# Substitutions in a minibinder against an IS200-like transposase domain

The surface covered by this 85-residue minibinder combines an exposed strand with neighbouring helices and loops. It belongs to a transposase IS200-like domain-containing protein.

Target sequence: MEISNKEKEYHHEPHMVYSCQYHVIFCPKYRRNVLKDGIDVRLKELILEKQDEYQYKILEMEVMPDHVHLLIDINPRLGVYHVINQIKGYTSSVLRNEFPALKRKIPTLWTHSKFISTVGSVTLESVQKYIEDQKGK

Starting binder: MLSEEEKKEFKKLLEEIAEILKKHGLFENMEYEKIKKLYEENPEFREKMDKAIKLQKKGTKEEIKKVGGDEYMQIVIMLMIFGNQ

All structures and binding effects here are computed, not measured. Each candidate alters the best design so far and is compared with it.

## Met80Phe

Binder Met80, in helix 5, packs against target Tyr130. Of the two designs, the original is the better predicted binder. Phenylalanine adds contacts with target Lys129 and Asp133, so the contacts alone leave the loss unexplained.

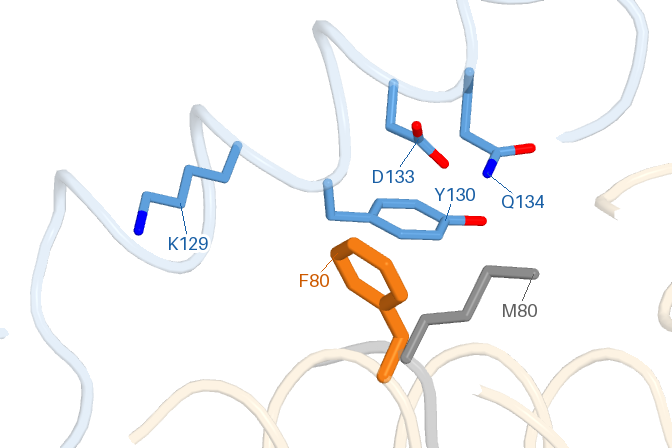
Met80Phe near target Lys129, Tyr130 and Asp133, with the old side chain gray, the new one orange and target residues blue. In every panel, a dashed line is a polar contact in that particular model; the text follows the consensus of the predictions, so the two can differ.

## Ile81Gly

Binder Ile81, also in helix 5, rests against target Phe115 and Tyr130. The variant is predicted to associate far less readily. No reliable pose emerges; glycine probably leaves a hydrophobic cavity and loosens the helix.

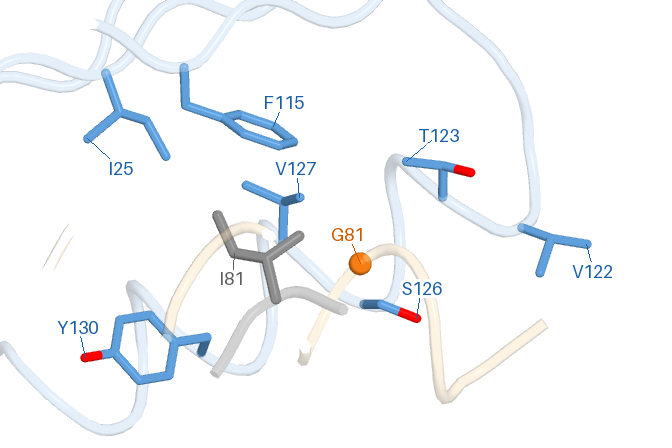
Ile81Gly near target Phe115, Val127 and Tyr130.

## Glu33Pro

In helix 2, binder Glu33 hydrogen-bonds to target Thr118 and Ser121. Following this substitution, the binder is expected to bind much less tightly. Its placement becomes uncertain, plausibly because proline lacks a polar side chain and constrains the backbone.

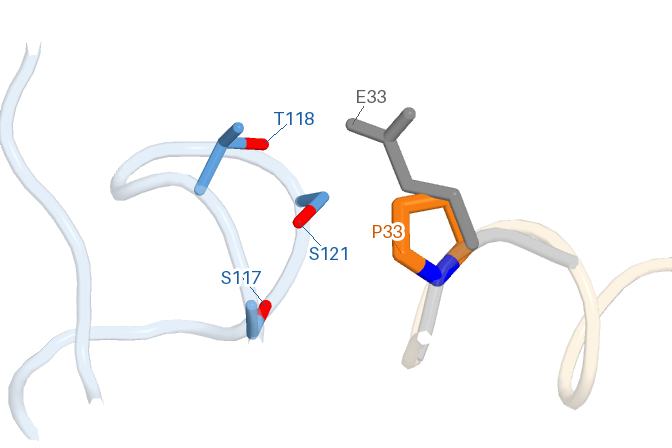
Glu33Pro beside target Ser117, Thr118 and Ser121.

## Glu31Asp/Ile77Thr

Binder Glu31, in the strand, packs against and hydrogen-bonds to target Tyr81, while Ile77 in helix 5 contacts target Ile25, His67 and Tyr130. The predicted outcome is a large loss. Aspartate keeps only the hydrogen bond; threonine gains one to Tyr130 but leaves His67. Reduced packing at either site could be responsible.

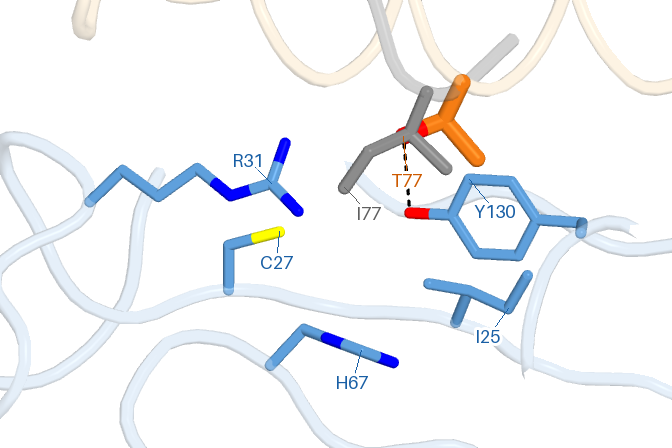
Ile77Thr among target Ile25, His67 and Tyr130.

## Tyr32Ser

Binder Tyr32, in helix 2, lies against target Phe115, Ser117, Ser121 and Val122, with a backbone hydrogen bond to Ile116. If we introduce serine, we see tighter predicted binding. Serine preserves the backbone bond and adds hydrogen bonds to target Ser117 and Thr123, which may offset the ring's lost packing. This candidate becomes the best design so far.

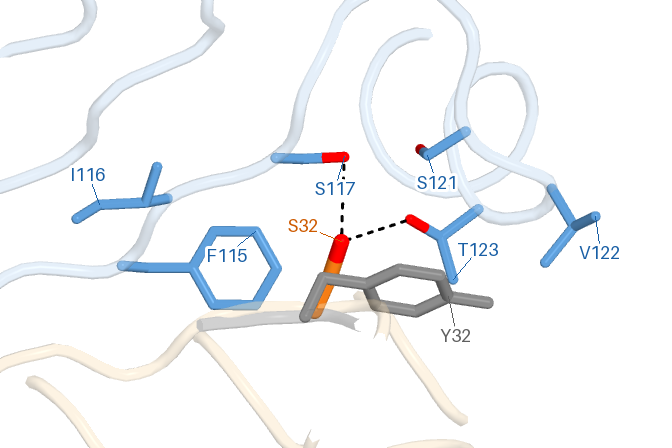
Tyr32Ser beside target Phe115, Ser117 and Thr123.

## Asp70Glu

Binder Asp70, in helix 4, lies along target Lys29, Tyr30 and Arg31 and hydrogen-bonds to the backbone of Arg31 and Arg32. Once glutamate is introduced, the binder becomes much weaker in the prediction. Only the Tyr30 contact survives, suggesting that the longer side chain fits this loop poorly.

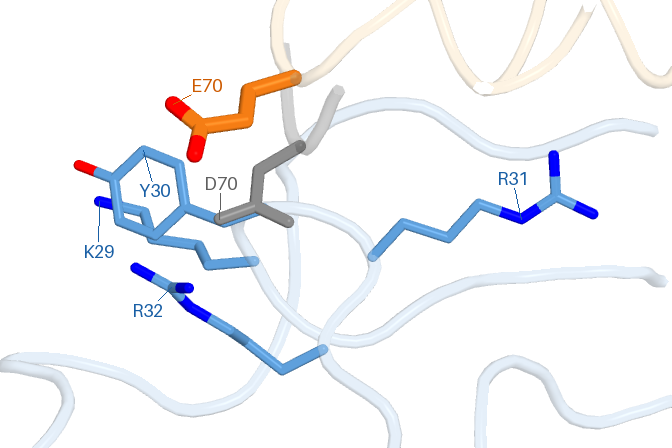
Asp70Glu beside the target loop from Lys29 to Arg32.

## Glu31Ser/Ile77Leu

Binder Glu31 still meets target Tyr81, and Ile77 meets target Ile25, His67 and Tyr130. The best design so far is predicted to be much the better binder of the two. The variant has no dependable pose; serine's short reach or leucine's different branching could be the cause.

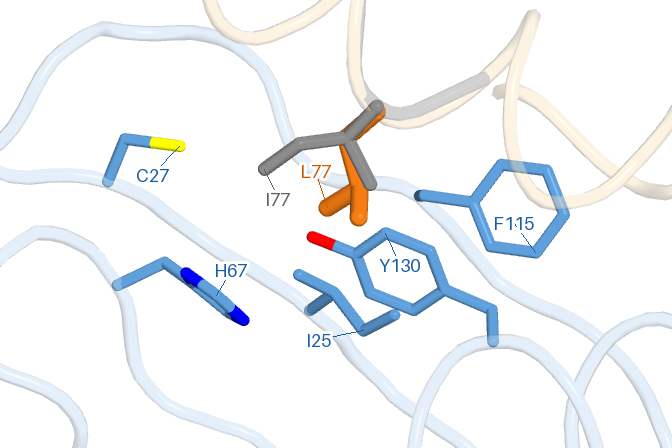
Ile77Leu overlaid on the earlier pose, near target Ile25, His67 and Tyr130.

## Gly68Ala/Gln74Met

Binder Gly68, in helix 4, has no persistent target contact. Gln74, in helix 5, hydrogen-bonds to the backbone of target Ile25 and packs against Ser113 and Lys114. The variant is expected to associate less readily. Alanine stays clear, while methionine adds packing with target Phe26 and Phe115 but loses the hydrogen bond. That loss is a plausible cause, though alanine may contribute.

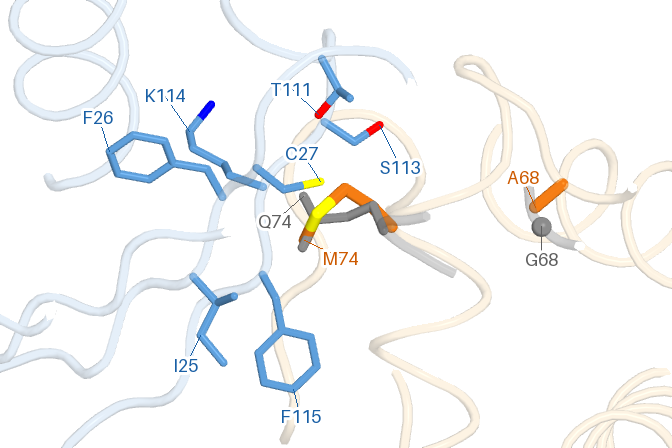
Gly68Ala/Gln74Met, with target Ile25, Phe26, Lys114 and Phe115.

## Met80Phe with Ser32

Binder Met80 still touches target Tyr130 in the design carrying Ser32. Following the substitution, modelled binding is much less tight. Phenylalanine contacts Tyr130, but binder Ile81 no longer does, hinting that the rigid ring disturbs the helix's fit.

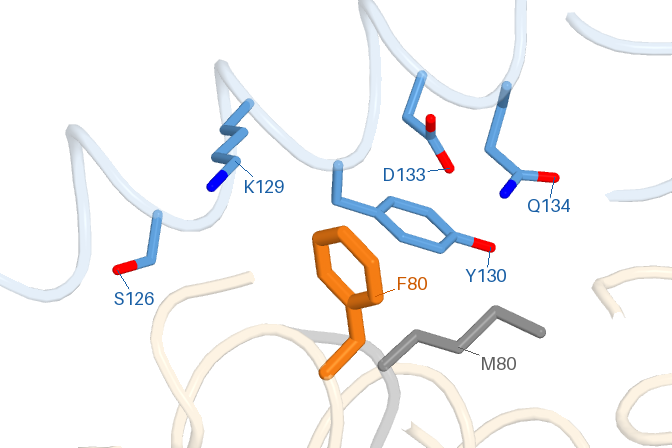
Met80Phe near target Lys129, Tyr130 and Asp133.

## Glu31Met/Met73Pro

Binder Glu31 contacts target Tyr81, and Met73 in helix 5 packs against target Cys27 and Asp66. The computed outcome is an improvement. Met31 gives up the hydrogen bond but packs against target Tyr81 and Ile116, while Pro73 meets target Cys27 and Arg31. Binder Gln74 and Glu33 gain hydrogen bonds to the backbone of target Cys27 and Thr118, respectively. Closer seating may explain the gain, although neither substitution can be credited alone. Both are carried forward.

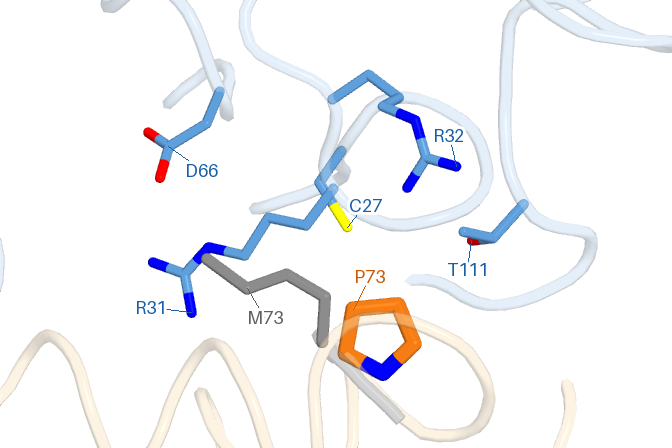
Met73Pro near target Cys27, Arg31 and Asp66.

## Pro73Trp/Ile77Trp

Binder Pro73 and Ile77 both touch target Cys27 and Arg31, and Ile77 also reaches Ile25 and Tyr130. With tryptophan at both positions, we see far looser predicted binding. Trp73 adds target Asp66; Trp77 gains His67 but leaves Ile25 and Arg31. Together the rings probably crowd the site.

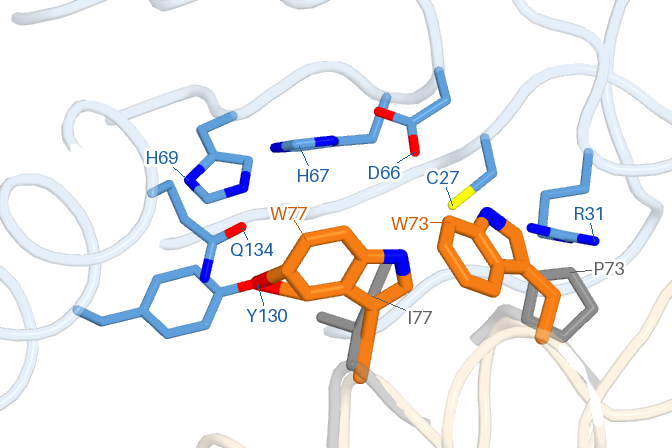
Pro73Trp/Ile77Trp near target Cys27, Asp66, His67 and Tyr130.

## Met80Phe with Met31, Ser32 and Pro73

Binder Met80 retains its contact with target Tyr130 in this background. Once phenylalanine replaces it, the binder is predicted to become far weaker. No trustworthy pose results, consistent with a preference for flexible methionine.

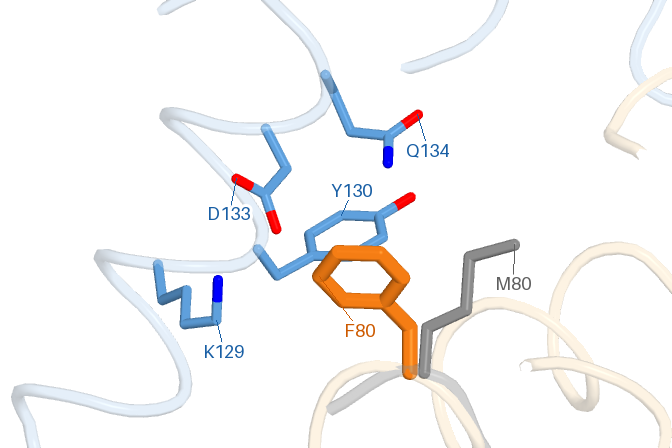
Met80Phe overlaid on the earlier pose, near target Lys129 and Tyr130.

## Gln74Tyr

Binder Gln74 now hydrogen-bonds to the backbone of target Ile25 and Cys27. Of the two designs, the one retaining glutamine is by far the better predicted binder. The pose shifts, placing tyrosine against target Gln128, Ile131 and Glu132 and separating binder Glu33 from target Thr118. The ring apparently cannot take glutamine's place.

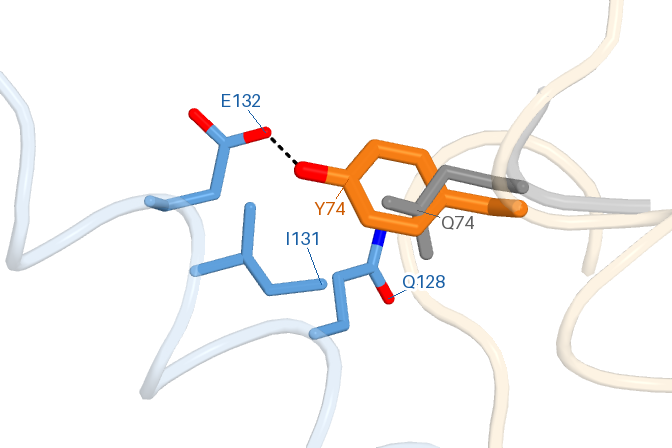
Gln74Tyr near target Gln128, Ile131 and Glu132, with the old binder overlaid on the new pose.

## Gln74Leu

Besides its hydrogen bonds, binder Gln74 packs against target Cys27, Ser113 and Lys114. The leucine variant is predicted to associate far less readily. Leucine keeps this packing and adds target Phe115, but has no amide to bond with the target backbone. As with methionine, nonpolar contact seems a poor replacement.

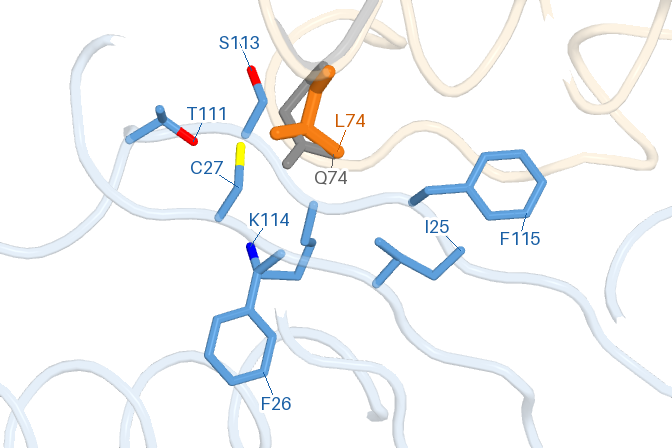
Gln74Leu among target Ile25, Cys27, Lys114 and Phe115.

## Ser32Tyr/Gly69Lys

Binder Ser32 hydrogen-bonds to target Ser117, while Gly69 in helix 4 only grazes target Tyr30 and Arg31. Following these substitutions, the binder is expected to bind about as tightly as the best design so far, which stays in place. Tyrosine trades the Ser117 bond for packing against target Ser121 and Val122, and lysine remains peripheral. Serine's earlier advantage may depend on context, or lysine may compensate.

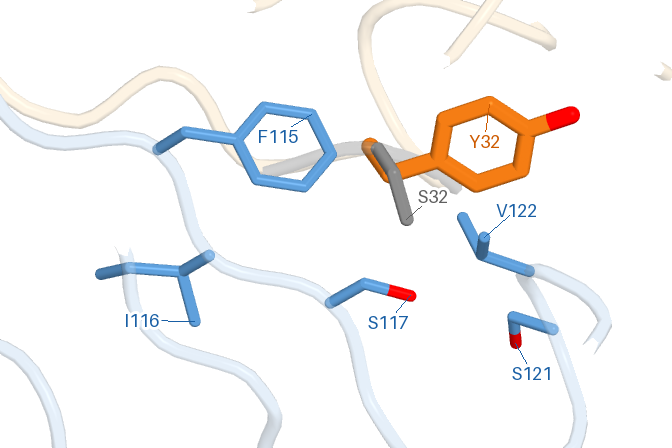
Ser32Tyr beside target Phe115, Ser117, Ser121 and Val122.

## Met31Phe

Binder Met31 packs against target Tyr81 and Ile116. The predicted outcome is a large loss. The variant finds no convincing pose, suggesting that hydrophobicity is insufficient here and that the site needs a slimmer, more flexible side chain.

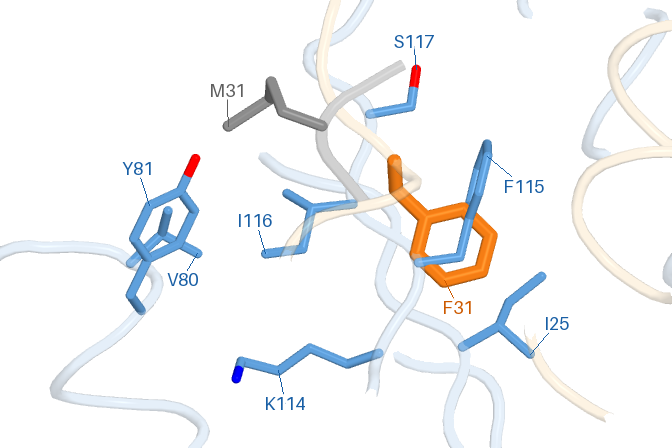
Met31Phe overlaid on the earlier pose, near target Tyr81 and Ile116.

## Met30Arg/Met78Lys

Binder Met30 in the strand and Met78 in helix 5 both pack against target Phe115; Met30 also pairs its backbone with target Lys114 and Ile116. If we introduce both charges, we see far looser modelled binding. The pose is unresolved, and burying either charge near Phe115 would probably be costly.

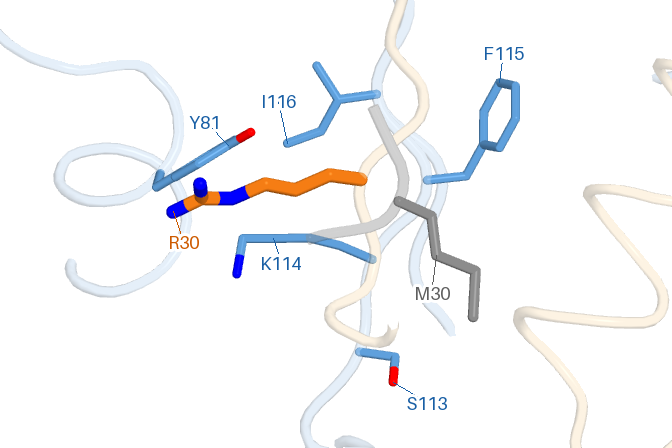
Met30Arg overlaid on the earlier pose, beside target Lys114, Phe115 and Ile116.

## Ser32Tyr/Glu33His

Binder Ser32 hydrogen-bonds to target Ser117, and Glu33 to target Thr118 and Ser121. Once both are replaced, the binder becomes much weaker in the prediction. Tyrosine loses the Ser117 bond, and histidine makes no lasting contact. Since tyrosine was tolerated alongside Lys69, losing glutamate is the likelier cause.

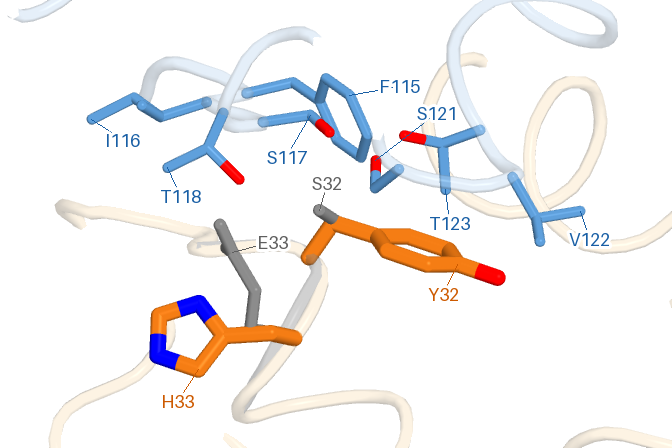
Ser32Tyr/Glu33His beside target Ser117, Thr118 and Ser121.

## Glu28Trp/Gln74Tyr

Binder Glu28, in a loop, pairs its backbone with target Lys114, while Gln74 bonds to the backbone of target Ile25 and Cys27. The best design so far is much the better predicted binder of the two. The variant cannot be placed reliably. Gln74Tyr was already damaging alone, so tryptophan's effect remains unknown.

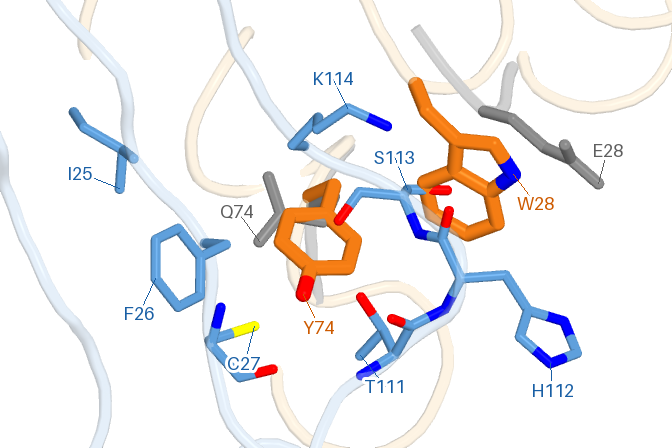
Glu28Trp/Gln74Tyr overlaid on the earlier pose, near target Ile25, Cys27 and Lys114.

## What the predictions favor

The best design overall carries Glu31Met/Tyr32Ser/Met73Pro. It is predicted to bind far better than the starting design, with a confidently modelled interface.

Final binder: MLSEEEKKEFKKLLEEIAEILKKHGLFENMMSEKIKKLYEENPEFREKMDKAIKLQKKGTKEEIKKVGGDEYPQIVIMLMIFGNQ

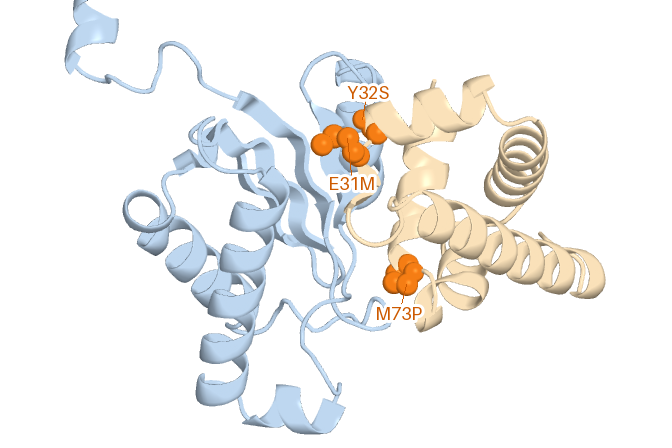
The final complex, with the target pale blue, the binder pale orange and side chains that differ from the start as orange spheres.

The predictions favor a binder whose backbone, at positions 28, 30 and 32, pairs with target Lys114 and Ile116. Beside that pairing, nonpolar binder residues Met30, Ile77, Met78, Met80 and Ile81 cover the patch formed by target Ile25, Phe115 and Tyr130. Polar side chains anchor its margins: binder Gln74 offers an amide to the backbone of target Ile25 and Cys27, and binder Glu33 offers a carboxylate to target Thr118 and Ser121.

Flexible Met31 and compact Pro73 are favored as a pair. Serine suits binder position 32, although tyrosine can be tolerated, and aspartate is preferred to glutamate at 70. The predictions argue against aromatic rings at binder positions 31, 74 and 80, paired tryptophans at 73 and 77, and paired positive charges at 30 and 78. They also disfavor stripping the side chain from position 81 or giving up the hydrogen bonds at 33 and 74.